User: The target is archease from Saccharolobus solfataricus.

Target sequence: MRQFEFFEHTADVGIKSYGRSLEEAFSNAALGVFEVITDTSKVRPVEYREIYLNGYDLENLLYKWIEELLYYYDSELMIFSKFDLMIDQDSITLEGKAWGERFNDKIHERRTVVKAMTYHQLSIEKTESGYVITFVVDI

Starting minibinder: QEEFNEFMREVAQILRFYLRNKSKEEVEEFLQFLEKLIPDFDEEQRAKFEILLDNFRERLERR

In silico complex, binder last:
Amino acid sequence: MRQFEFFEHTADVGIKSYGRSLEEAFSNAALGVFEVITDTSKVRPVEYREIYLNGYDLENLLYKWIEELLYYYDSELMIFSKFDLMIDQDSITLEGKAWGERFNDKIHERRTVVKAMTYHQLSIEKTESGYVITFVVDI
Amino acid sequence: QEEFNEFMREVAQILRFYLRNKSKEEVEEFLQFLEKLIPDFDEEQRAKFEILLDNFRERLERR
């Protein structure tokens, strides 16, 4: 019988998101990030923030997308649970709305702080069924 | 005002960089420096800036 064992422990969270479109995959990537922070099923999509971004490639656009949402969390305590996006792959631009509300300790679970979005293991893959996005956030 | 909003974005980016790459002591020193700027802001700006700093202090303490 095994007396004990060691397991991998890290201050990082890997997120893999899926979408039938790039917009859906980006939306689900954002949802994954906020699920690290709180239970997104308790976040009411009653306020929005308009998002306008451009990047020099799709990975950079994704990085900017997640960083912008974390900025709204940093500066306004906004948490998000629904996203309406349009991505233009030729110009590498994103525009749309992120929907949610301000964090309220009486309603929302306080889980884990996300310190940063990183480029570690960042990939965006086109598949037969859509897109798969893989990335890592530091906690 | 848009000028203040750009400042806020820059500060947030620097704070996340510090939190990831700097010691607790270095981040604390930077937070203390930023707190000295609070009297220069109007009431609305102060409220936003203080929330930003409080969020990063909480993140630092949980690190």
């Amino acid at each position: 019988m095994r007396q004990f064992e060691f397991f991998e422990h890290t201050a990082d969270v890997g997120i893999k998101s899926y979408g039938r479109s790039l917009e859906e995959a980006f939306s689900n990537a954002a949802l994954g990030v906020f699920e690290v922070i709180t239970d997104t099923s308790k976040v009411r999509p009653v306020e929005y923030r308009e998002i306008y971004l451009n990047g020099y490639d799709l990975e950079n656009l994704l990085y900017k997308w997640i960083e912008e949402l974390l900025y709204y969390y940093d500066s306004e305590l906004m948490i998000f649970s629904k996203f309406d996006l349009m991505i233009d792959q030729d110009s590498i631009t994103l525009e749309g709305k992120a929907w949610g509300e301000r964090f309220n300790d009486k309603i929302h679970e306080r889980r884990t702080v996300v310190k940063a979005m990183t480029y570690h293991q960042l990939s965006i893959e086109k598949t037969e069924s859509g897109y798969v996005i893989t990335f890592v956030v530091d906690i | 005002q848009e000028e203040f909003n750009e400042f806020m974005r820059e500060v947030a980016q620097i704070l996340r960089f510090y939190l990831r790459n700097k010691s607790k002591e270095e981040v604390e020193e930077f937070l203390q420096f930023l707190e000295k700027l609070i009297p220069d802001f109007d009431e609305e700006q102060r409220a936003k800036f203080e929330i930003l700093l409080d969020n990063f202090r909480e993140r630092l303490e949980r690190r």

All structures and outcomes here come from a prediction model rather than measurement, so real binding may differ.

The first variant has R9L in binder helix 1 and F56R in helix 3. The starting design has no reliable placement on the target, so the old contacts are unknown. Is this a stronger or weaker predicted binder?

Advisor: Weaker. It cannot be placed reliably either, so no contacts explain the drop. The starting design remains the reference, the best design so far.

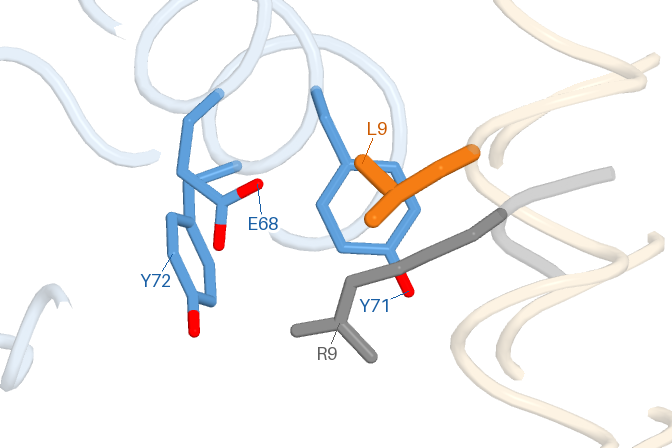
R9L is shown near target Glu68, Tyr71 and Tyr72, with the old side chain gray, the new one orange and target residues blue. The close-ups each come from a single predicted structure, whose polar contacts are dashed; the text goes by what most predictions agree on, which may be fewer bonds.

User: L52M and E58Y change helix 3 residues whose contacts are also unknown. I'd welcome your opinion on whether they push predicted affinity up or down.

Advisor: Up, slightly, and both enter the reference. A defined pose emerges: Met52 grazes target Asp74 and Ser75, while Tyr58 rests on target Leu77 and hydrogen-bonds to Asp105. An aromatic ring plausibly suits leucine better than a carboxylate does, but either substitution could be responsible.

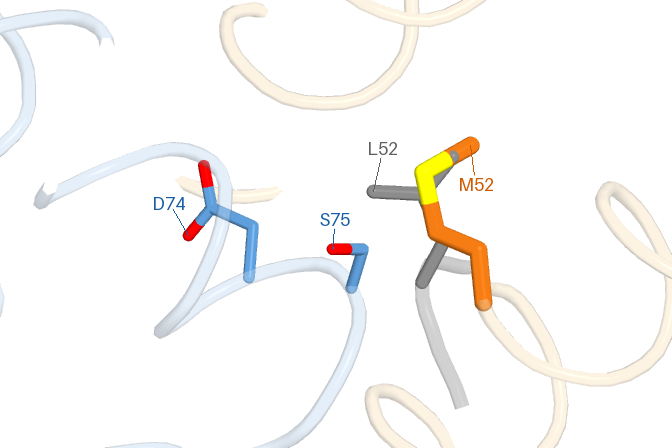
L52M is shown beside target Asp74 and Ser75.

User: Take Q13R and L15I in helix 1, with R59M in helix 3. Gln13 hydrogen-bonds to target Glu67, Leu15 has no lasting contact, and Arg59 lies against target Tyr73 and Leu77 while salt-bridging Asp74. Do these favour or disfavour modelled binding?

Advisor: They favour it, and all are kept. Arg13 forms a salt bridge with target Glu67, Met59 nestles against target Tyr73 and Val113, and Ile15 stays off the interface. Binder Arg16 gives up Glu67 and meets target Leu70, while binder Tyr58 and Arg62 reach target Arg110 and the Arg111 backbone, respectively. Charge pairing and nonpolar packing may both contribute.

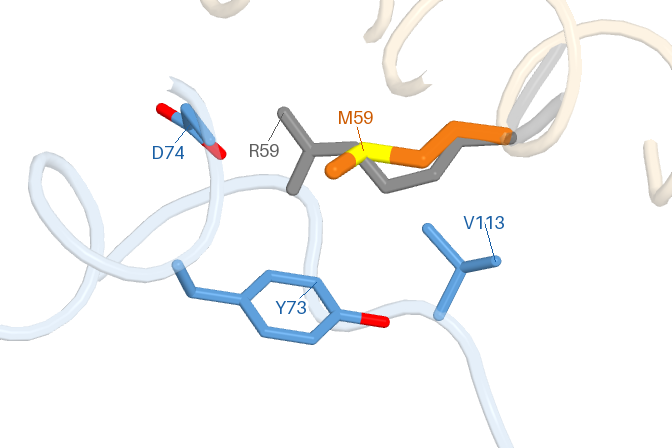
R59M is shown among target Tyr73, Asp74 and Val113.

User: What about N55M with R62E in helix 3? Asn55 hydrogen-bonds to the target backbone at Tyr73 and Asp74 and touches Leu77; Arg62 bonds to it at Arg111 and touches Val113. Is predicted binding stronger or weaker?

Advisor: Much weaker, with no dependable pose, so the reference stands. Methionine lacks the amide's hydrogen-bonding groups, and glutamate's carboxylate cannot donate to a backbone carbonyl. Either loss could matter.

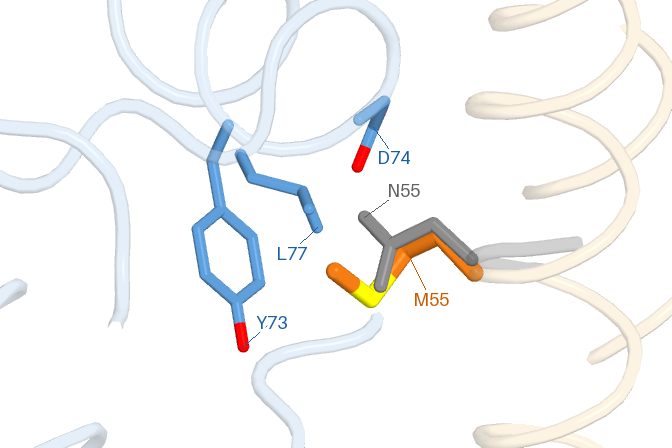
N55M is shown with target Tyr73, Asp74 and Leu77.

User: Consider I51H and F56I in helix 3. Ile51 brushes target Asp74, Ser75 and Arg102, and Phe56 leans on Asp74. Does expected affinity go up or down?

Advisor: Sharply down, and neither is kept. The binder's placement becomes uncertain. Isoleucine may not fill the space of the phenyl ring, or histidine may fit poorly, but their effects cannot be separated.

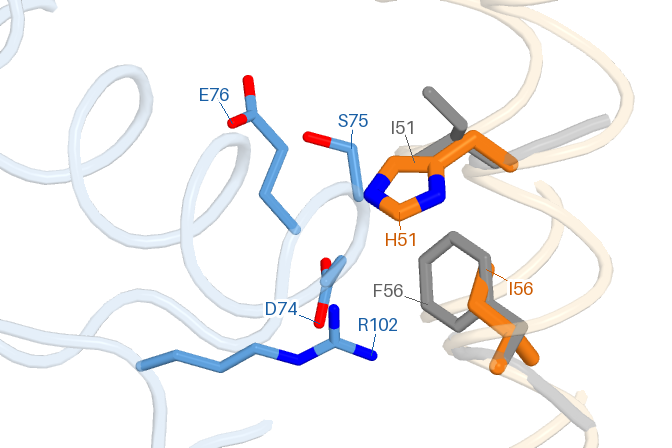
I51H and F56I are shown near target Asp74, Ser75, Glu76 and Arg102.

User: Another variant combines R16N, F56N and R62T. In helix 1, Arg16 touches target Leu70, salt-bridges Asp74 and hydrogen-bonds to the backbone of Val114 and Lys115. Binder Phe56 and Arg62 have the contacts just described. Does this favour or disfavour predicted binding?

Advisor: It strongly disfavours it, leaving no trustworthy pose, and the reference holds. Short, neutral asparagine probably cannot span Arg16's partners, though the other substitutions also shorten interface side chains.

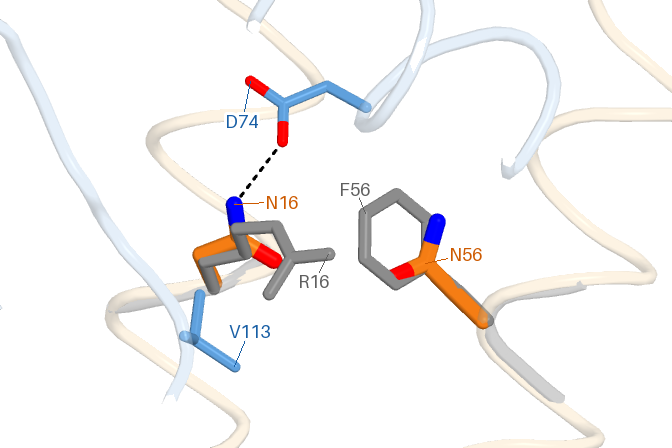
R16N and F56N are shown with target Asp74 and Val113.

User: Now R20Y with M59Q. Arg20, in helix 1, touches target Thr118 and salt-bridges Asp138; Met59 sits against target Tyr73 and Val113. Is this a stronger or weaker binder in the model?

Advisor: Weaker, so it is dropped. The pose shifts, putting Tyr20 on target Val113 and Gln59 on target Leu77. Binder Ala12 moves from target Tyr71 to Asp74, and binder Arg16 trades target Leu70 and its Val114 backbone bond for Tyr73 and Val113. A bulky ring at 20 or a polar amide at 59 may upset the earlier fit.

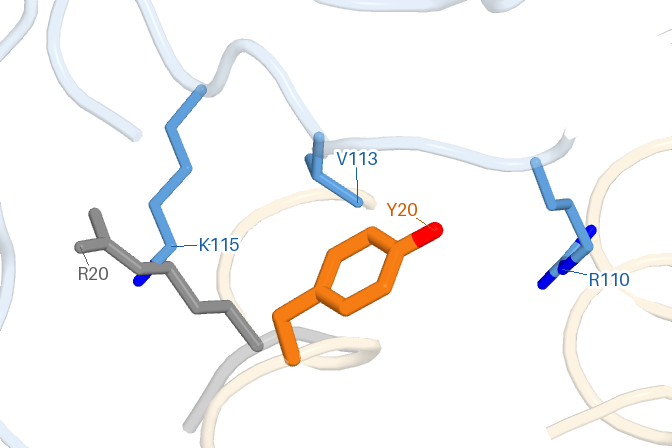
R20Y is shown near target Arg110, Val113 and Lys115.

User: R9M and R20H replace that same Arg20 along with Arg9, which salt-bridges target Glu68 and lies on Tyr71. Do they push computed affinity up or down?

Advisor: Far down, and the reference is unchanged. No clear pose remains. Removing positive charges that face acidic target residues is a plausible cause, without singling out either position.

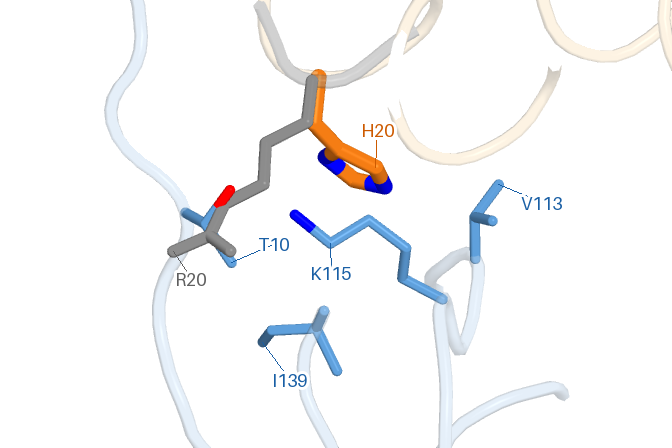
R20H is shown with target Thr10, Val113, Lys115 and Ile139.

User: K24Y alters a helix 2 lysine with no persistent target contact. Does it favour or disfavour modelled binding?

Advisor: It favours it and joins the reference. Tyr24 hydrogen-bonds to target Lys115, although binder Arg62 loses its backbone bond. This lone substitution earns the credit, probably because a neutral hydrogen-bond partner suits Lys115 better than another positive charge.

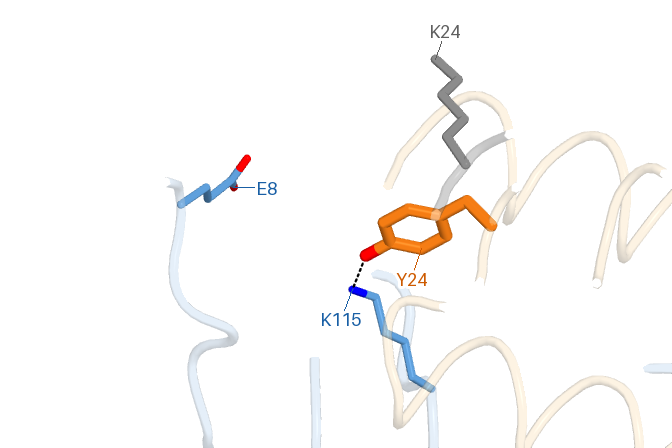
K24Y is shown beside target Glu8 and Lys115.

User: How about R20A with R63Q? Arg20 now rests on target Ala116 and Thr118, while Arg63, at the binder's tail, has no regular partner. Is predicted binding stronger or weaker than the reference?

Advisor: Much stronger, and both carry forward. Ala20 only skims target Lys115, Ala116 and Asp138, and Gln63 hydrogen-bonds to Lys115. Binder Lys48 gains a salt bridge to target Glu76, and binder Arg62 recovers its backbone bond. Less bulk at 20 and less positive charge around Lys115 may together let the binder settle better.

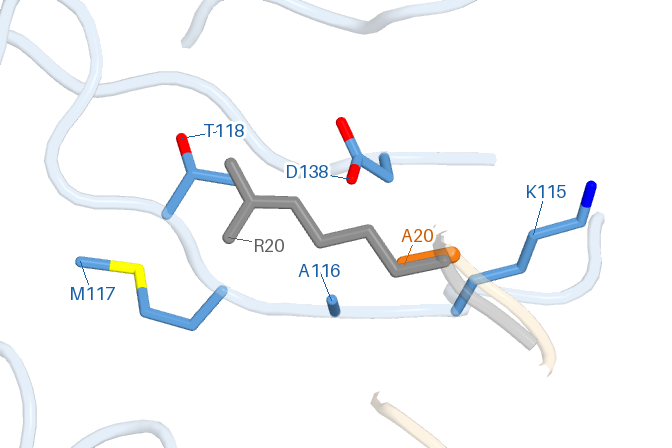
R20A is shown near target Lys115, Ala116, Thr118 and Asp138.

User: In helix 3, I51R and Y58E replace Ile51, now against target Glu76, and Tyr58, against target Arg110. In your view, does expected affinity move up or down?

Advisor: Neither direction, it seems, so the reference stays. Glu58 salt-bridges target Arg110, but Arg51 meets the like charge of target Arg102. Binder Lys48 also loses its salt bridge, and Asn55 its bond to target Tyr73. Gains and losses may cancel.

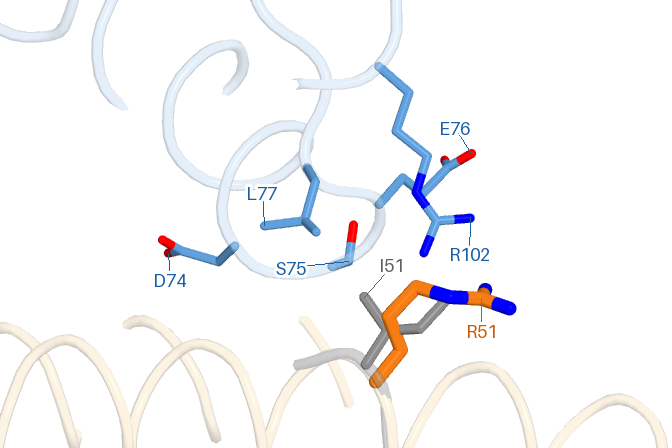
I51R is shown with target Asp74 through Leu77 and Arg102.

User: I14R in helix 1 and D40Y in helix 2 change residues without stable target contacts. Do they favour or disfavour predicted binding?

Advisor: Neither, it seems, and they are not kept. The new side chains also stay off the target, which probably explains the tolerance.

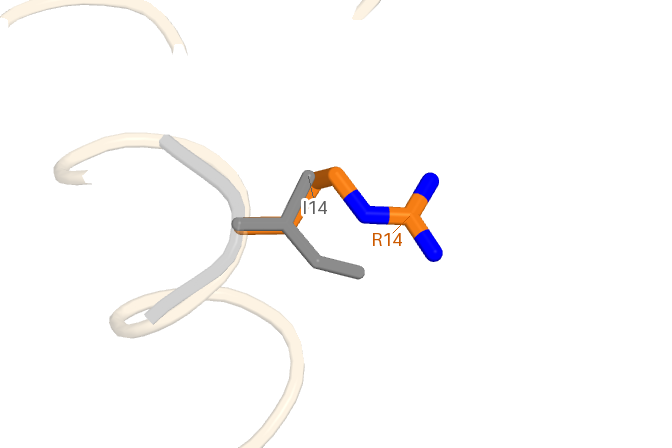
I14R is shown with no target residue close enough to draw.

User: Y24E and N55Y replace Tyr24, bonded to target Lys115, and Asn55, bonded to the target's Tyr73 backbone and touching Leu77. Is the variant a stronger or weaker modelled binder?

Advisor: Far weaker, with no credible placement, so it is discarded. Glutamate could in principle pair with Lys115, whereas tyrosine may be too large for Asn55's site. That fits the earlier drop involving N55M, but neither variant isolates position 55.

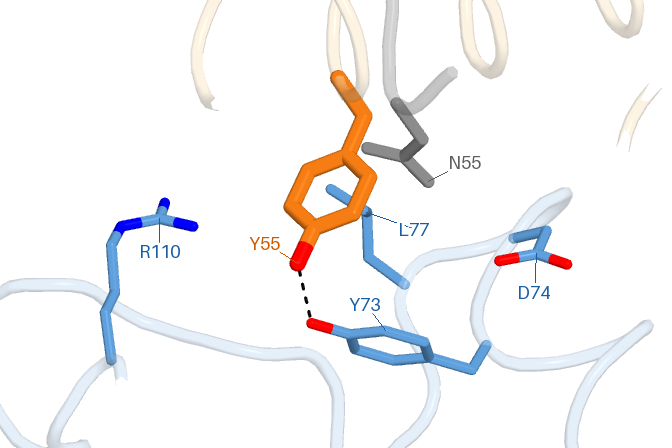
N55Y is shown among target Tyr73, Asp74, Leu77 and Arg110.

User: Take R9H and R13A in helix 1. Arg9 still engages target Glu68 and Tyr71, and Arg13 salt-bridges target Glu67. Do they push predicted affinity up or down?

Advisor: Down, so both arginines stay. His9 still touches target Tyr71 and hydrogen-bonds to Glu68, but Ala13 makes no lasting contact. Losing both salt bridges to this acidic patch likely outweighs new contacts from binder Lys22 and Lys48.

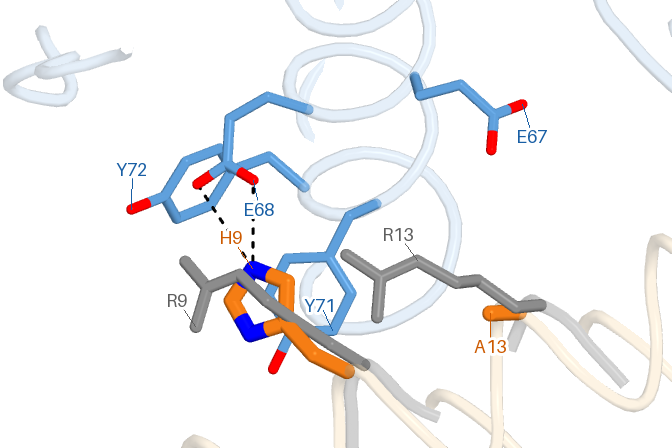
R9H and R13A are shown with target Glu67, Glu68, Tyr71 and Tyr72.

User: E2P and N5D lie early in helix 1, where Glu2 has no steady partner and Asn5 just brushes target Tyr71. Do they favour or disfavour computed binding?

Advisor: They favour it and enter the reference. The contacts don't explain why: Pro2 stays off the target and Asp5 still just brushes Tyr71. Proline and aspartate often suit the beginning of a helix, so the benefit may lie in the binder's own fold.

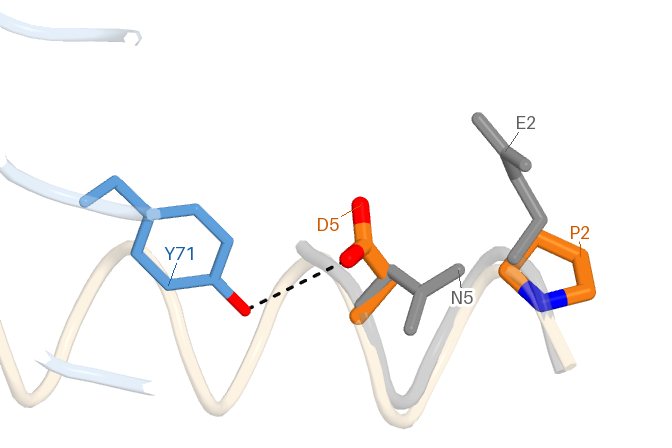
N5D and E2P are shown with target Tyr71.

User: Q1D and R62Q replace Gln1, free of stable contacts at the binder's tip, and Arg62, bonded to the target's Arg111 backbone and touching Val113. Is predicted binding stronger or weaker?

Advisor: Neither, about on par with the reference, which stays. Asp1 finds no partner, and Gln62 keeps the Val113 contact without the backbone bond, suggesting that bond is dispensable. Binder Arg13 also loses its salt bridge, while Ile51 gains contact with target Leu77.

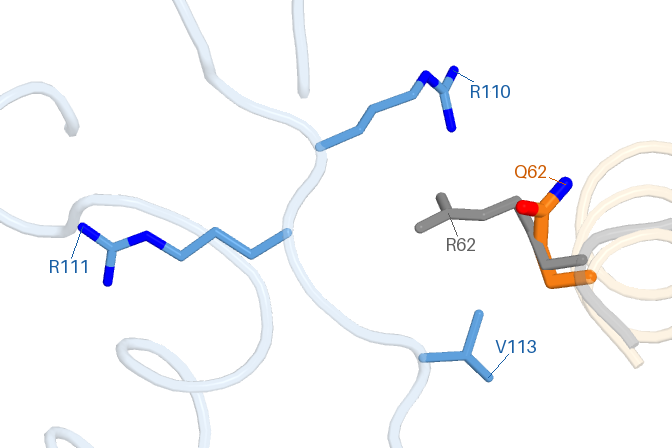
R62Q is shown near target Arg110, Arg111 and Val113.

User: Which design is best overall, and what does this target want?

Advisor: The best carries E2P, N5D, Q13R, L15I, R20A, K24Y, L52M, E58Y, R59M and R63Q. It is predicted to bind far better than the start, with a confidently modelled interface.

Final sequence: QPEFDEFMREVARIIRFYLANKSYEEVEEFLQFLEKLIPDFDEEQRAKFEIMLDNFRYMLERQ

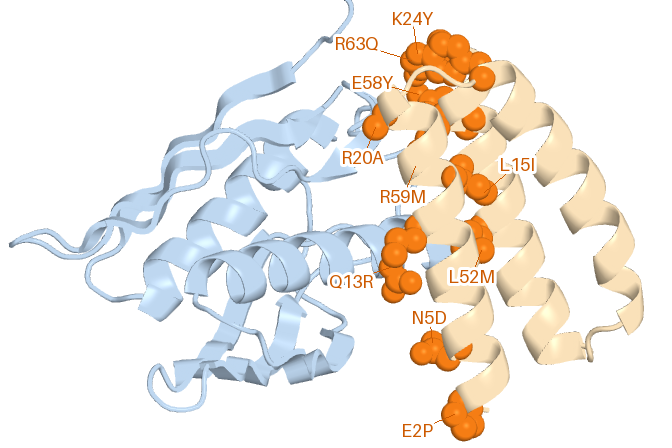
The final complex is shown with the target pale blue, the binder pale orange and side chains that differ from the start as orange spheres.

The predictions favour an interface carried by helices 1 and 3. Helix 1 offers arginines at 9, 13 and 16 to target Glu68, Glu67 and Asp74, respectively, while binder Met8 and Ala12 lie against target Tyr71. Helix 3 supplies nonpolar or aromatic side chains at 52, 56, 58 and 59, a small amide at 55 for the target backbone, and lysine at 48 for target Glu76. Around target Lys115, the predictions favour neutral hydrogen-bond partners at 24 and 63 and a small residue at 20.

They discourage stripping the arginines from the acidic patch, replacing Asn55, shrinking Phe56, making 59 polar or putting a ring at 20. Those warnings all come from combined substitutions, so each position's share remains an inference.